A binder to this site on the RNA polymerase sigma factor SigI from Bacillota faced a mixed chemical problem: nonpolar side chains on the target's helices lay beside acidic and basic groups and an exposed loop. Covering such a surface means displacing water without leaving polar groups unpaired.

Target sequence: MTLEQYTALYLNQARNGDTQVREELLASAKPFIQGTCIKVCNRPLEWGRDDELSIGLMAFNEAIDRFAEEKNIPFLGFARLVIKSRLSDHFRKESRHRHQPLEYQVADHAPVQHETAQAWEKYMQEAEMQERQEEVLEFQKELAQYGISVSELVDASPKHRDSRENLISVARLVAETTSLMEQLLRTGRLPVKELALASGLHRKTLEKGRRYIIAMSILLYHRDRFIYLFSYLKLTGWSEGKGGSNYGKG

Starting minibinder, 63 residues: NKDEIYEKGFKKGKKELEKYMKELEKLVDSGDESDDTKAKKKELTNLIQEKQIKIIFTPPEDQ

All structures and binding outcomes here were predictions, unsupported by affinity measurements. Each mutant was made from and compared with the working design, the best so far, and was carried forward only if it ranked better. All mutations were in the binder.

## Mutant 1: F10R

F10, in the binder's first helix, lay against target K159. Arginine there ranked better and was retained. It contacted target P158 and K159 and hydrogen-bonded to the backbone of S157 and P158. The loop's carbonyls probably favored a hydrogen-bond donor over a phenyl ring.

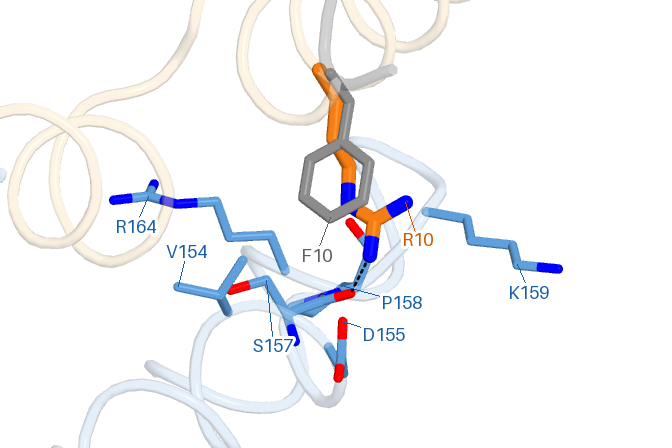
F10R near target S157, P158 and K159, with the old side chain gray, the new one orange and target residues blue. These views use one predicted model apiece and draw its polar contacts as dashes; the discussion ignores those that don't recur across predictions.

## Mutant 2: T58G

T58, in the loop after the binder's second helix, hydrogen-bonded to the backbone of target Y232. Glycine left the ranking essentially unchanged, so threonine stayed. A backbone hydrogen bond from G58 to target R164 may have offset the loss.

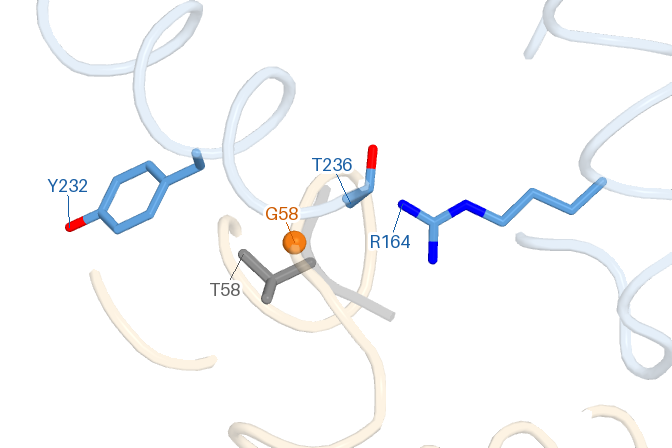
T58G beside target R164, Y232 and T236.

## Mutant 3: R10E

This mutation reversed the charge of R10, which engaged the target loop from S157 to K159. The mutant ranked worse. E10 still touched target K159 but lost the backbone hydrogen bonds, plausibly because a carboxylate cannot donate to carbonyls. Proximity to lysine apparently did not compensate.

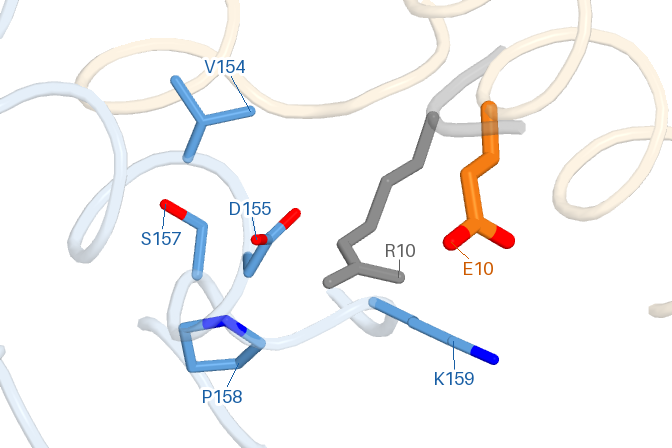
R10E with target D155, S157, P158 and K159.

## Mutant 4: I56Y

I56, in the second helix, rested on target L153 and V154 and hydrogen-bonded through its backbone to Y212. Tyrosine was predicted to destabilize the complex greatly. Y56 kept only the L153 contact, and the binder shifted, suggesting that the long, rigid ring fitted poorly in a space suited to isoleucine.

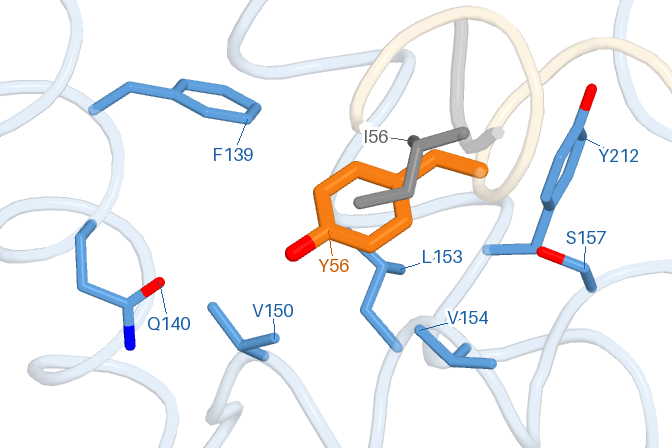
I56Y among target L153, V154 and Y212.

## Mutant 5: Q49K+Q52M+P59Y

In the second helix, Q49 touched target V136 and Q52 touched V150 and V154; in the following loop, P59 met target R164. The combination ranked better and became the working design.

The binder shifted, placing K49 against target Y232, though near the like charge of R132. M52 contacted target V150 and L229, while Y59 lay along target R161, R164 and E165. Methionine plausibly suited its nonpolar neighbors better than an amide, and tyrosine offered a broad face to long charged side chains, but no mutation could be credited alone.

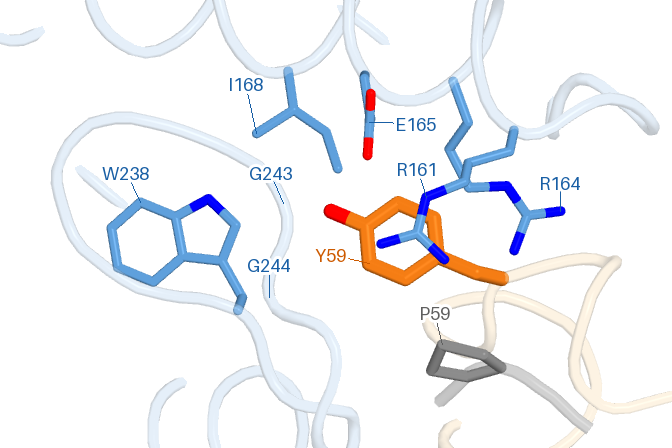
P59Y beside target R161, R164 and E165.

## Mutant 6: E7S+L17Y+M52L

E7 had no persistent target partner, whereas L17, also in the first helix, touched target V150 and S151, and M52 touched V150 and L229. The mutant ranked far worse. Its placement on the target was too uncertain to assign contacts. Altering neighbors of target V150 may have spoiled the fit, but the cause remained unresolved.

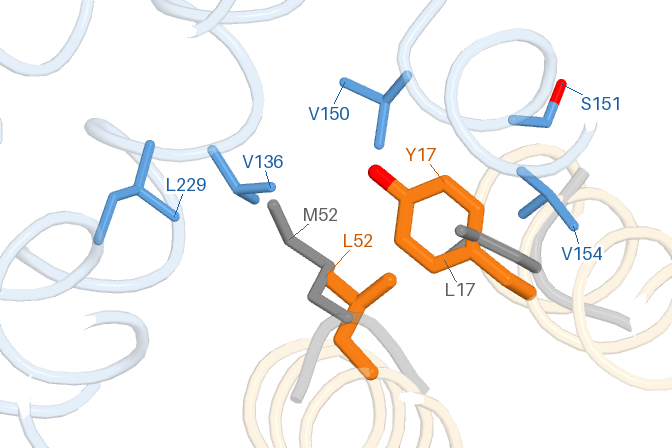
M52L and L17Y, overlaid on the earlier design's pose, near target V150, S151 and L229.

## Mutant 7: E25I+T45N+I48V

E25 in the first helix contacted target L137. In the second, T45 sat against target M129, R132 and Q133, and I48 grazed V136. Together the mutations were expected to reduce affinity sharply.

I25 only brushed L137, N45 hydrogen-bonded to the M129 backbone, and V48 settled against V136. Losses elsewhere, including the hydrogen bond from binder N46 to target R132, may have outweighed these gains.

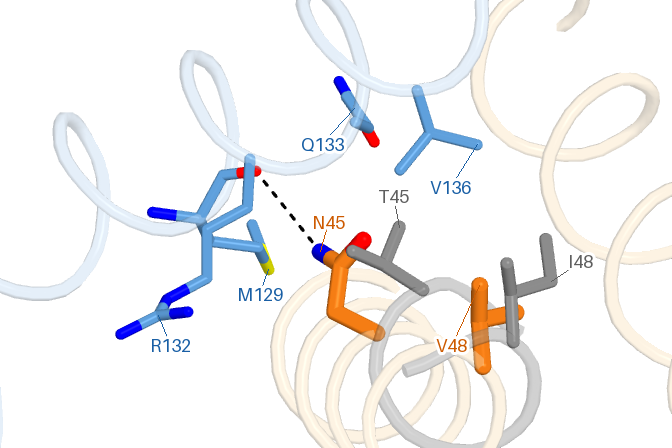
T45N and I48V with target M129, R132, Q133 and V136.

## Mutant 8: R10F+M21L

R10 now leaned on target V154, while M21, further along the first helix, reached target V136, Q140 and V150. This pair ranked far worse. F10 contacted target S157 and K159, but L21 had no lasting partner. Leucine may have lacked methionine's reach, although removing arginine could also have contributed.

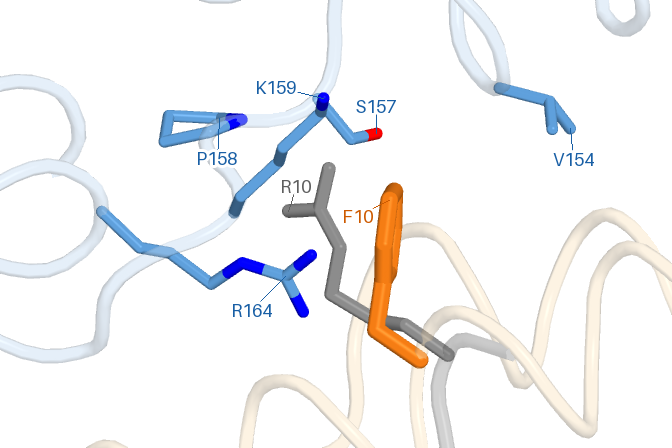
R10F near target V154, S157 and K159, with the old binder overlaid on the new pose.

## Mutant 9: L17A+I55L

L17 contacted target V150 and S151, and I55 in the second helix contacted V154. Strong destabilization of the complex was predicted. L55 still met V154, but A17 made no consistent contact, and binder R10 and K14 lost their hold on V154. Truncating leucine probably loosened the first helix's packing, though the altered branching at position 55 was not tested separately.

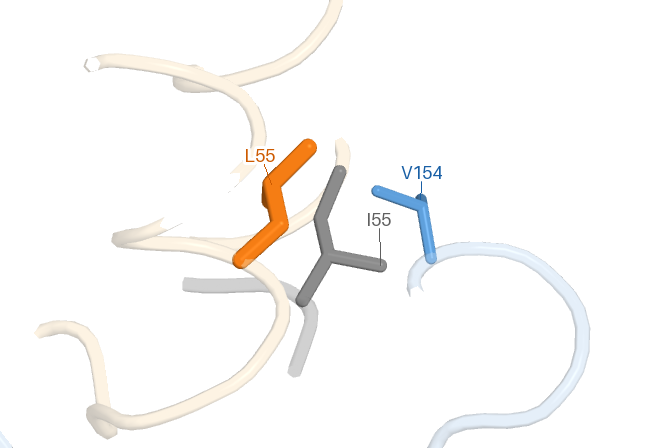
I55L beside target V154.

## Mutant 10: I56M+E61Y

I56 lay against target L153, with backbone hydrogen bonds to R164 and Y212; E61, in the binder's terminal loop, touched target R161. The mutant ranked far worse. M56 extended to target A215, M216 and L219 but lost the R164 bond, and Y61 moved to target K159 and H160. The contacts did not readily explain so large a decline.

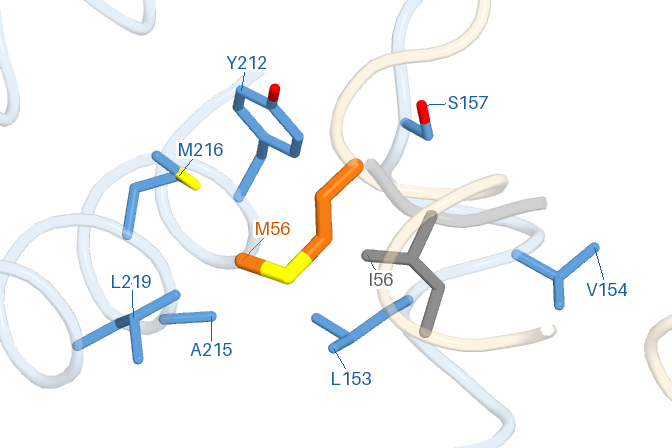
I56M among target L153, Y212, A215, M216 and L219.

## Mutant 11: E18T

E18, in the first helix, touched target S151. Threonine was expected to leave affinity about the same and was not adopted. T18 hydrogen-bonded to S151, possibly gaining little because both hydroxyls could otherwise bond to water.

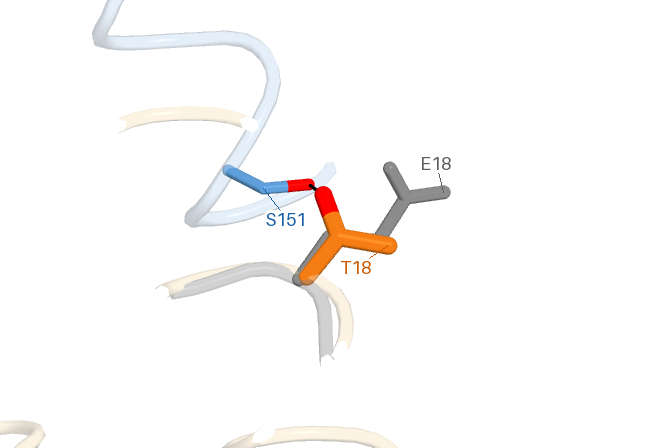
E18T beside target S151.

## Mutant 12: K14S+E25V+M52L

K14, in the first helix, lay across target S151 and V154 and formed a salt bridge with D155. E25 met target L137, and M52 met V150 and L229. A large reduction in affinity was predicted.

S14 hydrogen-bonded to the S151 backbone but could not replace the salt bridge, while V25 and L52 made only glancing contacts. Lost charge pairing and shorter reach were both plausible causes.

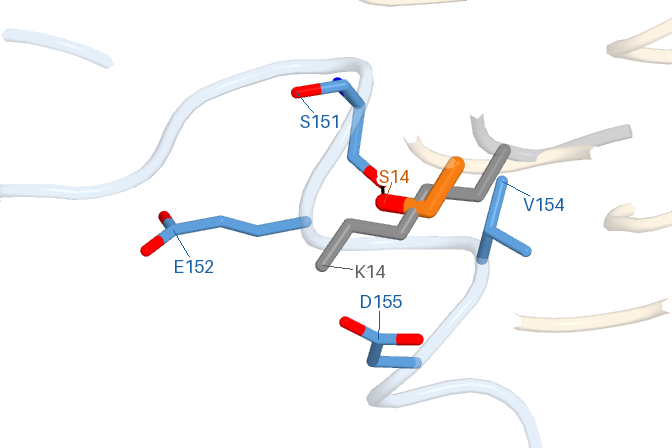
K14S with target S151, V154 and D155.

## Mutant 13: Y6Q+K14Y

Y6, early in the first helix, rested on target K159, and K14 paired with target D155. The mutant ranked far worse. Q6 made no sustained contact. Y14 touched target V150, L153 and V154 and hydrogen-bonded to S157, which apparently did not make up for losing the salt bridge and the ring at position 6.

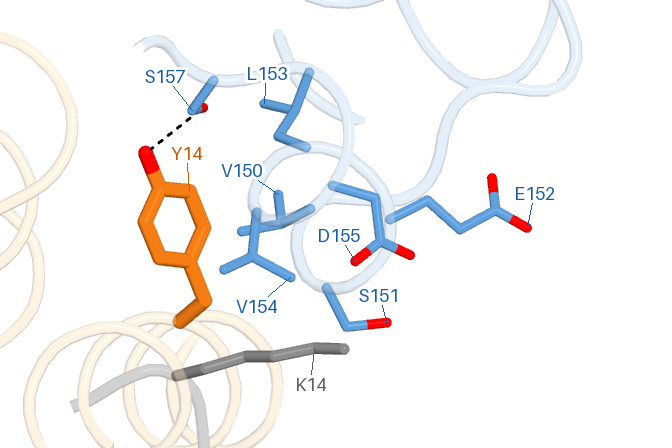
K14Y among target V150, L153, V154, D155 and S157.

## Mutant 14: E18F+L24I+E25L

Along the first helix, E18 touched target S151, L24 touched Q133 and L137, and E25 also touched L137. The mutations were predicted to destabilize the complex severely. The binder shifted, and none of the new side chains maintained target contact. Added hydrophobicity seemed of little use without a matching shape.

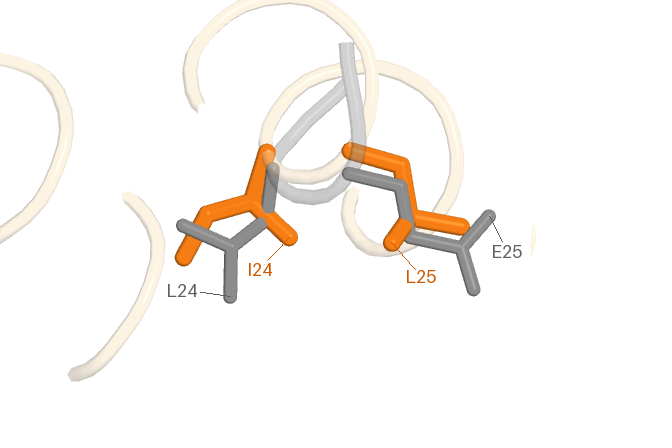
L24I and E25L, with the old binder overlaid on the new pose and no target residue near enough to draw.

## Mutant 15: M21F+I55F

M21 contacted target V136, Q140 and V150, and I55 contacted target V154. The pair was expected to enhance affinity and entered the working design.

F21 kept methionine's partners and added target L137. F55 stayed on V154 and gained a backbone hydrogen bond to target S157. In the binder's loop, Y59 hydrogen-bonded to target E165, and D62 formed a salt bridge with target R161. The rings probably covered the nonpolar surface more fully, although their separate contributions were unknown.

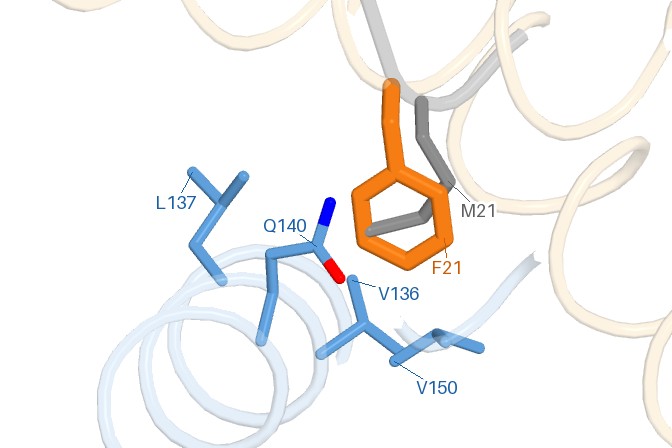
M21F among target V136, L137, Q140 and V150.

## Mutant 16: E18Q+K41H+K49E

E18 touched target S151. In the second helix, K41 touched target Q133, and K49 lay on Y232 near R132. The mutant ranked about level with the working design, which was kept.

Q18 remained on S151, H41 hydrogen-bonded to Q133, and E49 formed a salt bridge with R132 and a hydrogen bond with Y232. The cost of stripping water from these groups may have cancelled the benefit of pairing them.

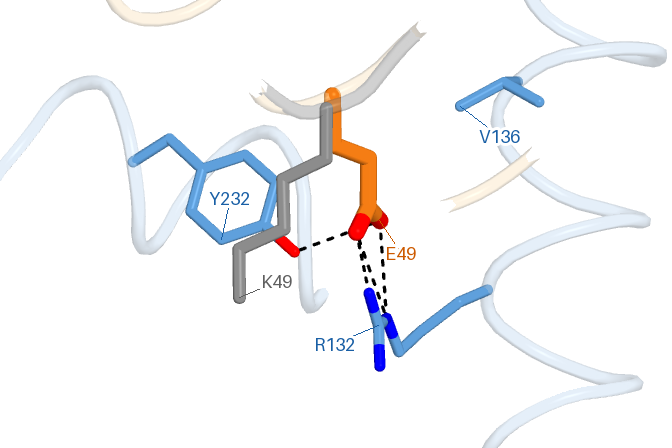
K49E with target R132, V136 and Y232.

The best design overall was mutant 15, which carried F10R+M21F+Q49K+Q52M+I55F+P59Y and ranked far better than the start, with a confidently predicted interface.

Final sequence: NKDEIYEKGRKKGKKELEKYFKELEKLVDSGDESDDTKAKKKELTNLIKEKMIKFIFTYPEDQ

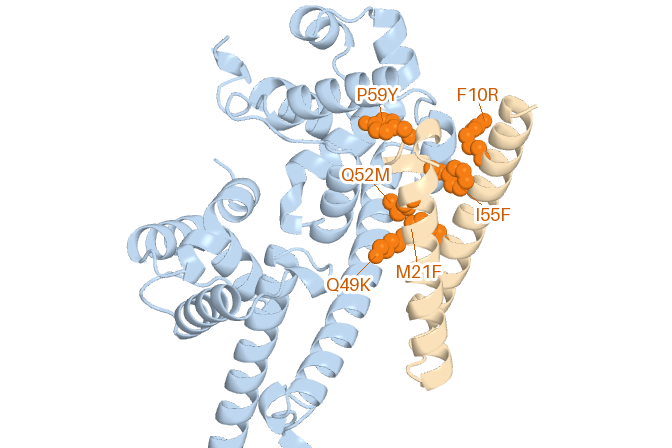
The final complex, with the target pale blue, the binder pale orange and side chains that differ from the start as orange spheres.

The predictions favored a closely fitted hydrophobic center. Binder F21 covered target V136, L137 and V150; flexible M52 reached target F139, V150 and L229; and F55 and compact I56 covered target V154, with I56 also on L153. Binder I53 and F57, never varied, contacted the region around target Y232.

Around this center, the favored design placed long cationic side chains at positions 10 and 14, both paired with target D155, and tyrosines at 6 and 59 against target K159 and R161/R164, respectively. Binder positions 18, 41, 49 and 58 tolerated the replacements in mutants 2, 11 and 16, but new polar bonds there brought no net gain.

The predictions argued most directly against glutamate at position 10 and tyrosine at 56. Less certainly, because the mutations came in combinations, they disfavored removing Y6, K14 or L17, placing leucine at 21 or 52, and replacing E25 with an aliphatic residue.